Q: The target is the anti-sigma F factor antagonist from Clostridia: MLINIDTMQGAVVVRPAGEIDLGVSERLRTSIDTALEQYETGHLIINLKSVSYIDSSGLGVLLGRYKRLAASGGRVSLVAPMPQVKKILELSGLLRIMGEYRSEEEAVAGAV

The starting design is a 75-residue minibinder: SGLTGDELVQLWNRAARPASIKRLKELIEEGKAEVKRTGTKRAKGQLARMKEALKMLEEHDNPEVHLYYIARALQ

Co-folded model of the target and the binder:
């Protein structure tokens, strides 16, 4: 699984690609945490456009990062989930607490 | 001025949990129709997992429990 990390106007942007399952969830978690410590941001953007599958371990990573960001008044935004991933996110309730956007640019604008 | 763990659970149970329960009930009705139409082991298994997820969402207020059973239901 490839994970690309960048910054955009004060947000940390994380771009995982492939399947998010038990085998990679810890690596995704630590990659996000390292970036959050390095950039001290209040806004985490996770671009899901290249994520084909997510299981409960991956959903747990998303929830845990939300808990971390929300503890200091921050937020998590999700970008462009594929239909099958969006269905899981919607049913799990994560879309009730995280913003969903069509692009990283919209996610940044929505945070203001 | 952040969100505590208890406050996250309260937010979850106020916002996410009711929406998930409502959607699961809809999916269970769709699953019953699918089982009636096809009768496959796959359709029956998925319906059973959705019913289990609904039970867990109704009986527990722990978001991690909810996420586990919901993901299993959609596999």
């Amino acid at each position: 699984m490839l994970i690309n990390i960048d910054t955009m106007q004060g947000a940390v942007v994380v771009r995982p690609a492939g399947e998010i399952d038990l085998g990679v969830s810890e690596r995704l978690r630590t990659s996000i945490d390292t970036a959050l410590e390095q950039y001290e941001t209040g806004h985490l953007i996770i671009n899901l456009k290249s994520v084909s599958y997510i299981d409960s371990s991956g959903l747990g990573v998303l929830l845990g990062r939300y808990k971390r960001l929300a503890a200091s008044g921050g937020r998590v935004s999700l970008v462009a989930p594929m239909p099958q991933v969006k269905k899981i996110l919607e049913l799990s309730g994560l879309l009730r607490i995280m913003g969903e956007y069509r692009s990283e640019e919209e996610a940044v604008a929505g945070a203001v | 001025s952040g969100l505590t763990g208890d406050e996250l659970v309260q937010l979850w149970n106020r916002a996410a949990r009711p929406a998930s329960i409502k959607r699961l009930k809809e999916l269970i009705e769709e699953g019953k129709a699918e089982v009636k139409r096809t009768g496959t082991k796959r359709a029956k298994g998925q319906l059973a997992r959705m019913k289990e997820a609904l039970k867990m969402l109704e009986e527990h207020d722990n978001p991690e429990v909810h996420l586990y059973y919901i993901a299993r239901a959609l596999q």

How does it sit?

A: All structures and binding effects here are model predictions, not experimental findings. The binder lays its first and third helices against a largely hydrophobic patch. From helix 1, W12 lies among the target's L63, L94 and I97, while R23, L24 and L27 gather around target L91. From helix 3, L67, I70, A71 and L74 cover target residues including S56, L59, I88, L91 and S92.

Q: The first trial is A16D/A19E. Is it a stronger or weaker binder than the start?

A: Much weaker, by prediction. Both binder alanines lie against target R96, and A16 also meets G93. Acids might seem to suit an arginine, but no reliable pose emerges. Larger, charged groups may not fit here, though neither replacement is isolated.

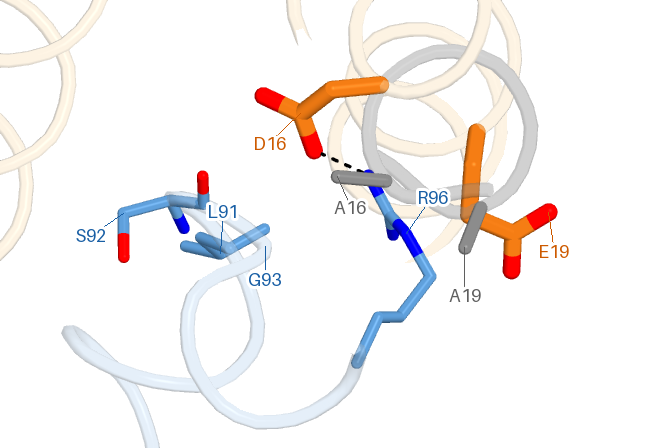
A16D/A19E near target L91, S92, G93 and R96, with old side chains gray, new ones orange and target residues blue. The close-ups each come from a single predicted structure, whose polar contacts are dashed; the discussion ignores those that don't recur across predictions.

Q: How does R23K/L74M rank against the start?

A: The variant is predicted to be stronger and becomes the incumbent, the best design so far. K23 keeps the arginine's contact with target L91. M74 stays against target I88 and L91 but leaves K87, and binder S20 gains a hydrogen bond to the target's G93 backbone. Flexible methionine may settle well among those branched side chains, but either replacement could be responsible.

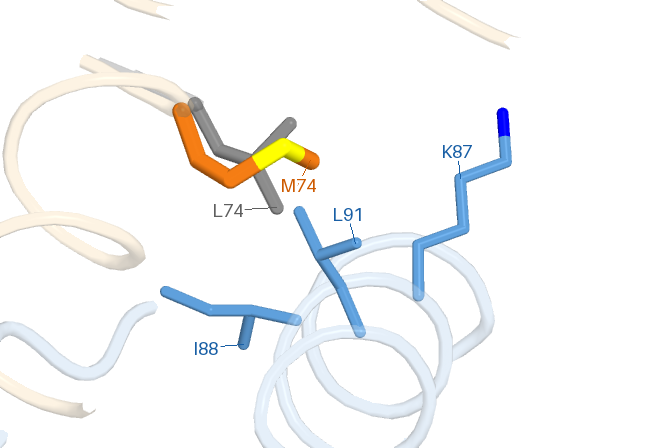
L74M with target K87, I88 and L91.

Q: What should L3G/K23Y do to target engagement?

A: Probably weaken it greatly. Binder L3, in the opening loop, rests on target Y66 and A70 and forms a backbone hydrogen bond with the latter. Glycine holds no lasting contact. Y23 touches target E90 as well as L91, so the cost could come from the loosened loop, the bulky ring or both.

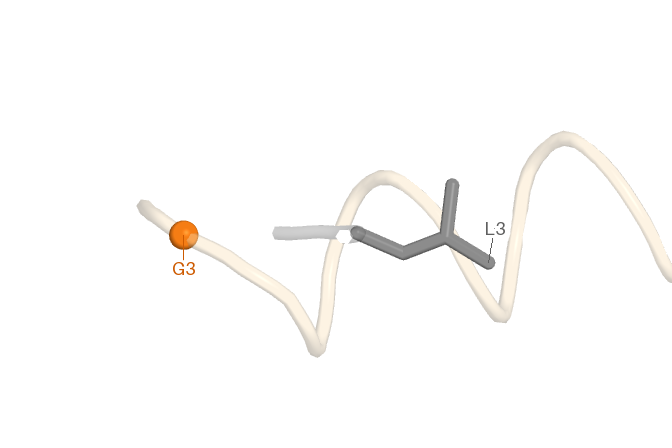
L3G, with the old binder laid onto the new pose and no target residue close enough to draw.

Q: What's the verdict on K23E/I70T?

A: Unfavorable: weaker predicted binding. E23 still reaches target L91 but brings a negative charge near target E90, a plausible source of repulsion. T70 keeps isoleucine's contacts with target L91 and S92. Other contacts rearrange, with binder E64 gaining a salt bridge to target K67 and binder W12 losing target L63.

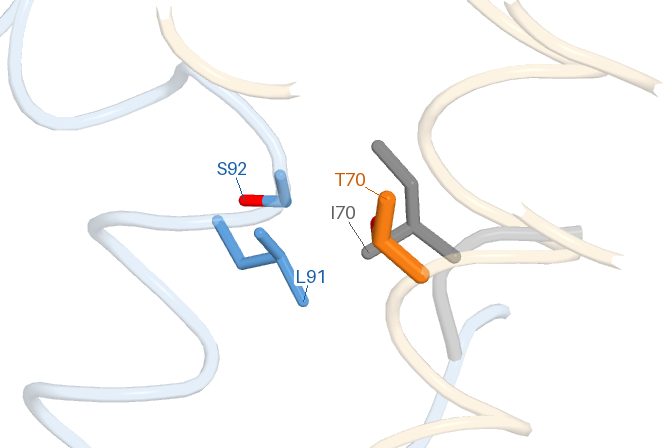
I70T with target L91 and S92.

Q: Is Y68H stronger or weaker than the incumbent?

A: Weaker, in the model. The tyrosine on helix 3 leans on target S56, which the smaller histidine only grazes. Binder L67 picks up target L94, apparently without making up the difference.

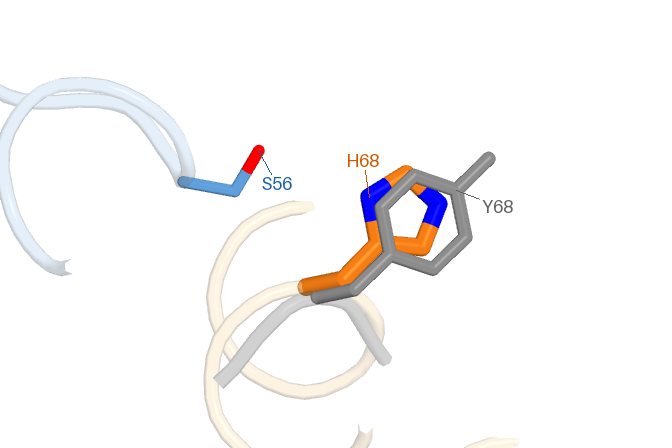
Y68H with target S56.

Q: How does Y68H/I70T rank?

A: It is predicted to bind more strongly and becomes the incumbent. H68 again skims target S56, binder L67 again gains target L94, and T70 stays against target L91 and S92. Since Y68H alone loses ground, threonine makes the difference in this setting, although the contacts don't show why.

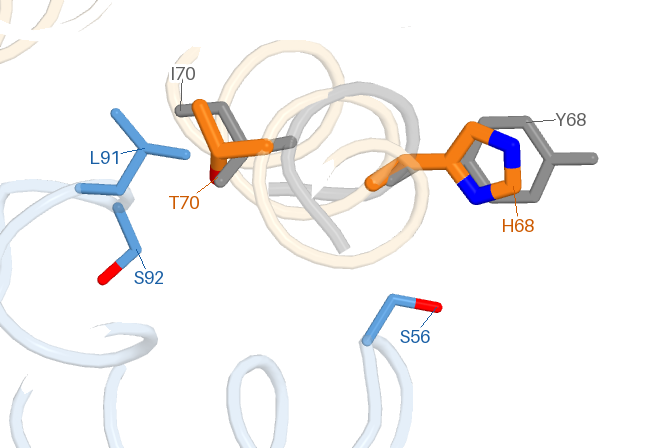
Y68H/I70T with target S56, L91 and S92.

Q: What follows from M50A/P63I?

A: Probably much weaker engagement, with no dependable pose. Binder M50, in helix 2, has no stable target contact, and binder P63, in helix 3, only brushes target L63. Losing a possible core residue or a helix-starting proline might disturb the binder's own fold.

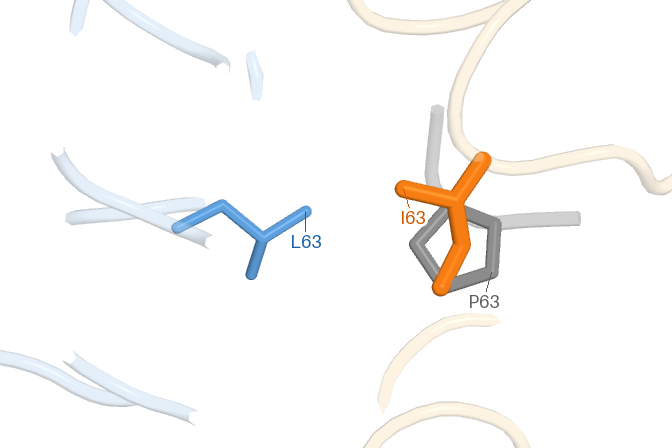
P63I with target L63.

Q: And the verdict on S1N/W12R?

A: Indifferent: no real predicted change. The binder's first residue gives up a faint touch on target G73. Tryptophan spans target L63, S92, G93, L94 and I97, whereas arginine keeps only I97. Binder L3 also leaves target A70. A new salt bridge from binder D6 to target K67 may compensate, but the incumbent stays.

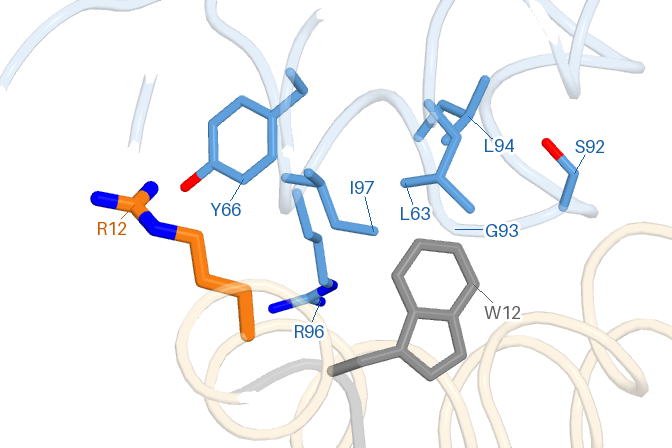
W12R with target L63, Y66, S92, G93, L94, R96 and I97.

Q: Does L67W make a stronger or weaker binder?

A: A far weaker one, by prediction. The binder's leucine nestles among target L59, L63, S92 and L94, and with tryptophan the model finds no convincing pose. The large, rigid ring probably overfills that space.

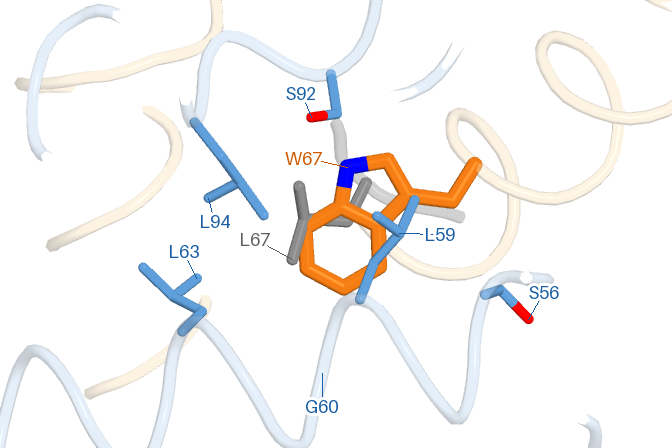
L67W with target S56, L59, G60, L63, S92 and L94.

Q: Where does N13F rank?

A: It appears far stronger in the prediction and becomes the incumbent. Neither residue at this helix 1 position makes steady contact with the target. Nearby, binder D6 gains a salt bridge to target K67, binder L8 moves from K67 to target A70 and A71, and binder L3 releases target A70. Phenylalanine may act indirectly, by changing how the helix sits.

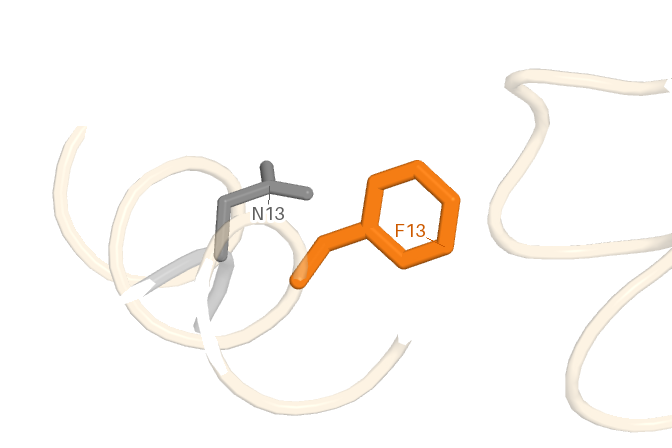
N13F, with no target residue close enough to draw.

Q: What is the consequence of H68D/A71W?

A: Probably no change in engagement. D68 turns a glancing contact with target S56 into a hydrogen bond. W71 keeps alanine's contacts with target D55 and S56, adds Y53 and I88, and hydrogen-bonds to the I54 backbone. However, binder L24 loses target L91 and binder Q75 loses its hydrogen bond to target Y53, so gains and losses may cancel.

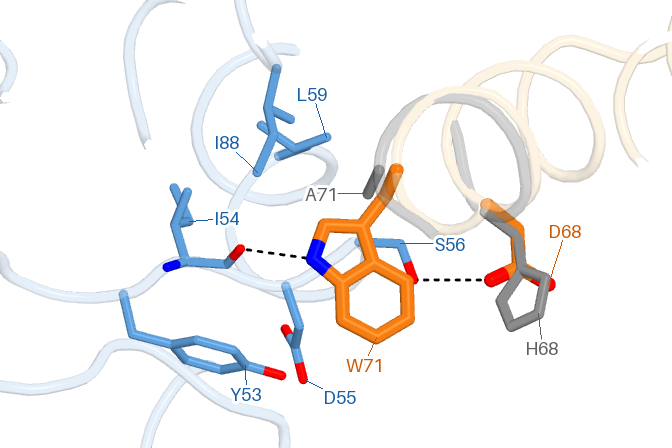
H68D/A71W with target Y53, I54, D55, S56, L59 and I88.

Q: What's the verdict on A19E/T70Q?

A: Unfavorable: much weaker predicted binding. E19, like the alanine, hardly reaches target R96. Q70 keeps target L91 but loses S92, and binder K23 trades its L91 contact for a hydrogen bond to the target's E90 backbone. Glutamine may fit poorly here, but A19E has now appeared in two large losses and is also suspect.

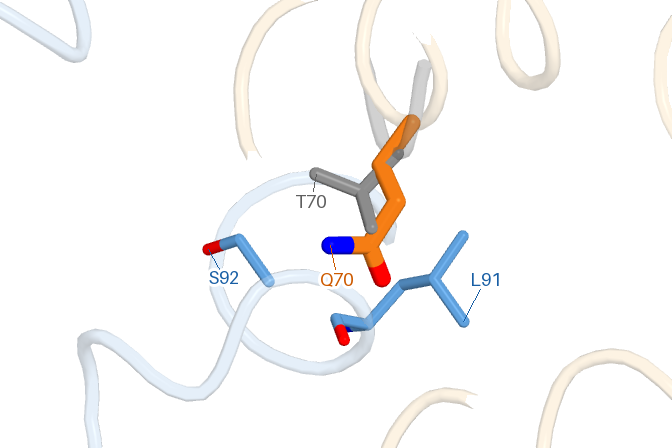
T70Q with target L91 and S92.

Q: Is T70V stronger or weaker?

A: Neither; its predicted binding is equivalent. Valine has nearly threonine's shape and meets the same target residues, L91 and S92. This suggests that compact size matters more than the hydroxyl.

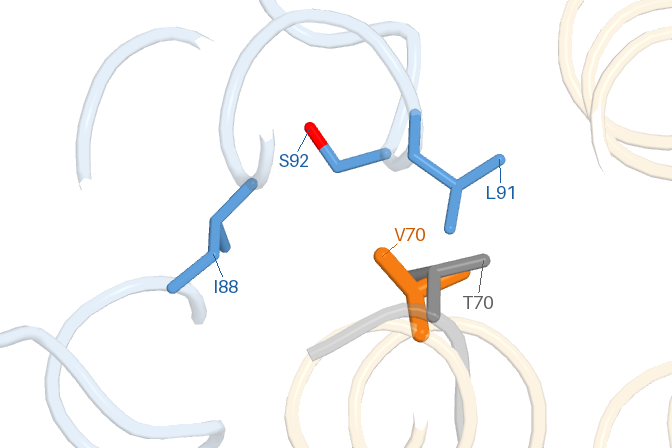
T70V with target I88, L91 and S92.

Q: How does A71Q compare with the incumbent?

A: They look equivalent in the model. Glutamine leaves target S56, keeps D55, reaches L59 and I88, and hydrogen-bonds to Y53 and the I54 backbone. There seems to be room here, but the new bonds may only repay the cost of pulling polar groups out of water.

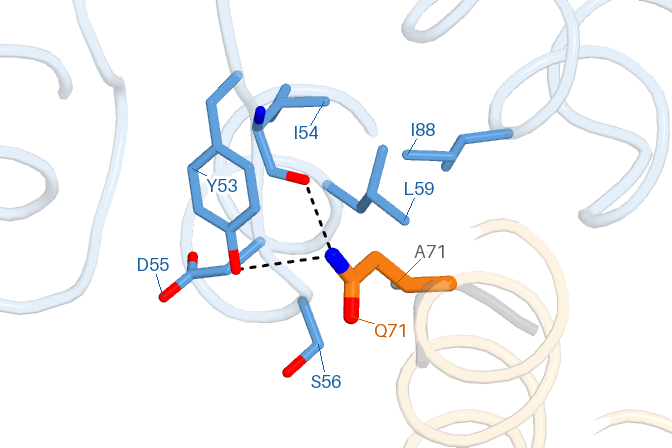
A71Q with target Y53, I54, D55, S56, L59 and I88.

Q: What should A15E/T40S do to engagement?

A: Probably nothing. On helix 1, E15 forms a salt bridge with target R96, which alanine scarcely touches. Exposed salt bridges often add little, because water competes for both charges. Binder position 40, in a loop, has no steady target contact either way.

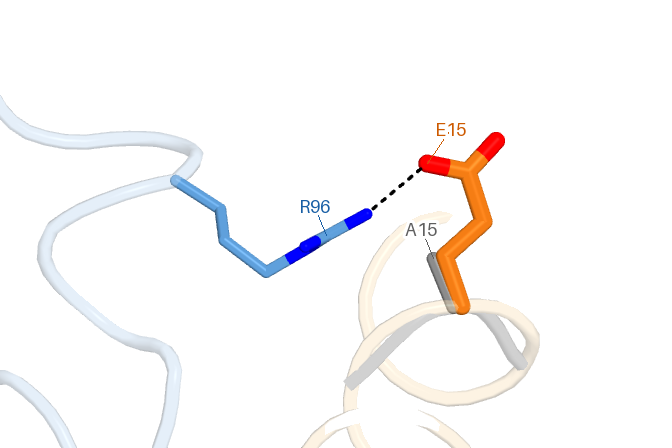
A15E with target R96.

Q: And the verdict on L67I/T70W?

A: Unfavorable: far weaker predicted binding. In the incumbent, L67 touches target L59 and T70 touches target L91 and S92, while the variant has no credible pose. Tryptophan may crowd the site, and isoleucine's branching near the backbone may also fit badly.

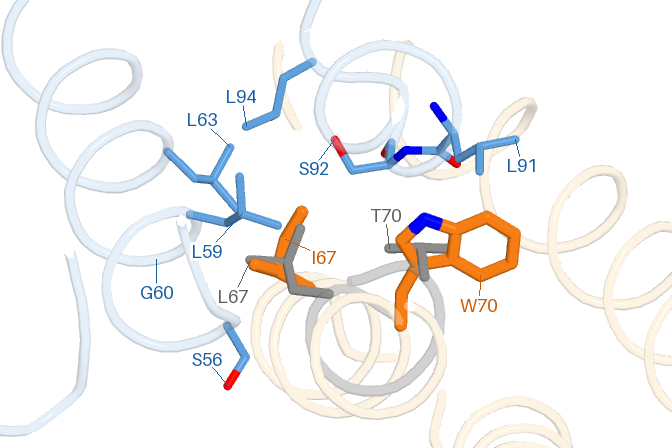
L67I/T70W with target S56, L59, G60, L63, L91, S92 and L94.

Q: Is L24E/A71G a stronger binder or a weaker one?

A: A much weaker one, the model predicts, and the pose shifts. Binder position 24 loses target L91, and position 71 loses target D55 and S56. A charge is a poor partner for leucine, and glycine tends to loosen helices, so either could contribute.

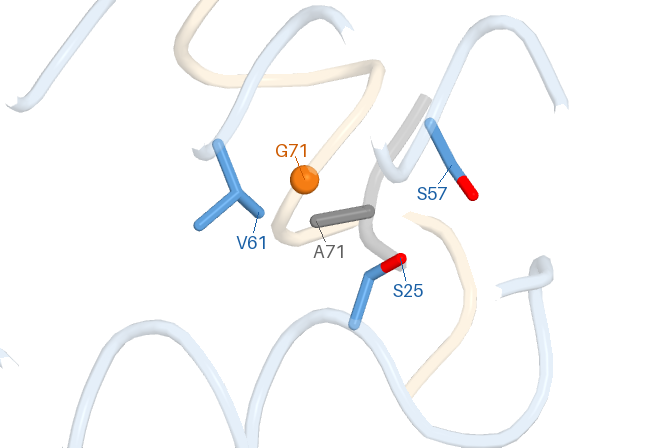
A71G, with the old binder laid onto the new pose, near target S25, S57 and V61.

Q: How does H68Y/T70V rank?

A: Level with the incumbent in predicted binding. Tyrosine restores the fuller contact with target S56, and valine holds target L91 and S92. With valine also neutral alone, histidine seems to offer no advantage of its own.

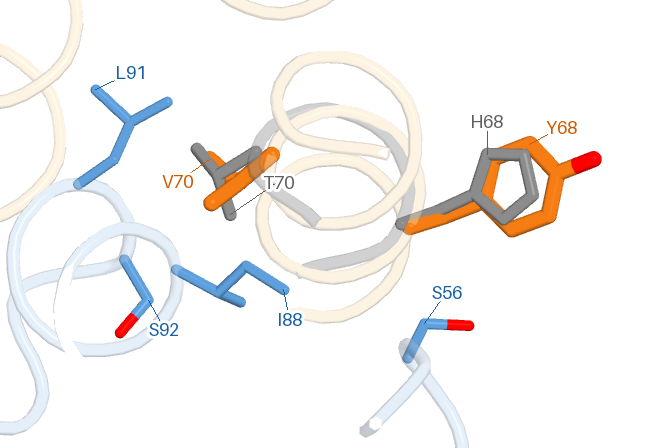
H68Y/T70V with target S56, I88, L91 and S92.

Q: Which design is best overall?

A: The one carrying N13F/R23K/Y68H/I70T/L74M, which has a confidently modelled interface and is predicted to bind far better than the start: SGLTGDELVQLWFRAARPASIKKLKELIEEGKAEVKRTGTKRAKGQLARMKEALKMLEEHDNPEVHLHYTARAMQ

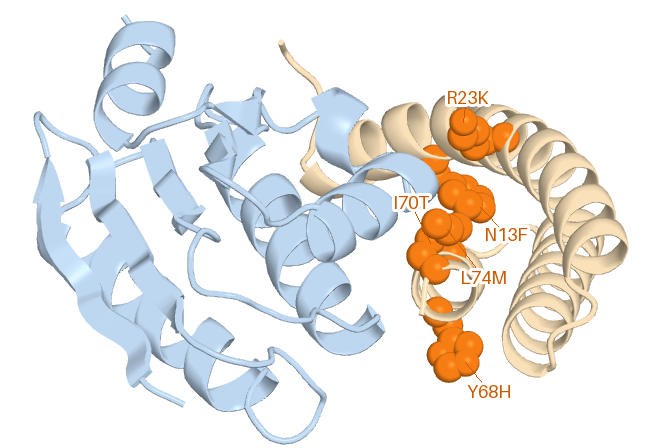
The final complex, with the target pale blue, the binder pale orange and side chains that differ from the start as orange spheres.

Q: What does this target want from a binder?

A: The predictions favor nonpolar cover around target L91, supplied by binder L24, M74, the stem of K23 and a compact threonine or valine at 70. They favor leucine at binder position 67, against target L59. On helix 1, binder L8, V9 and W12 cover the stretch around target L63, Y66 and I97, although arginine at 12 is tolerated alongside S1N. Phenylalanine at 13 gives the largest single gain without steadily touching the target.

Polar contacts border this patch, including binder D6 with target K67, binder S20 with the target's L91 backbone and binder Q75 with target Y53. Adding more through binder positions 15, 68 or 71 brings no predicted gain.

The clearest thing to avoid is tryptophan at binder position 67. With less certainty, because the replacements come in pairs, the predictions also disfavor long or bulky residues at 70, acids at 16, 19, 23 and 24, tyrosine at 23, glycine at 3 or 71, and disturbing binder M50 and P63.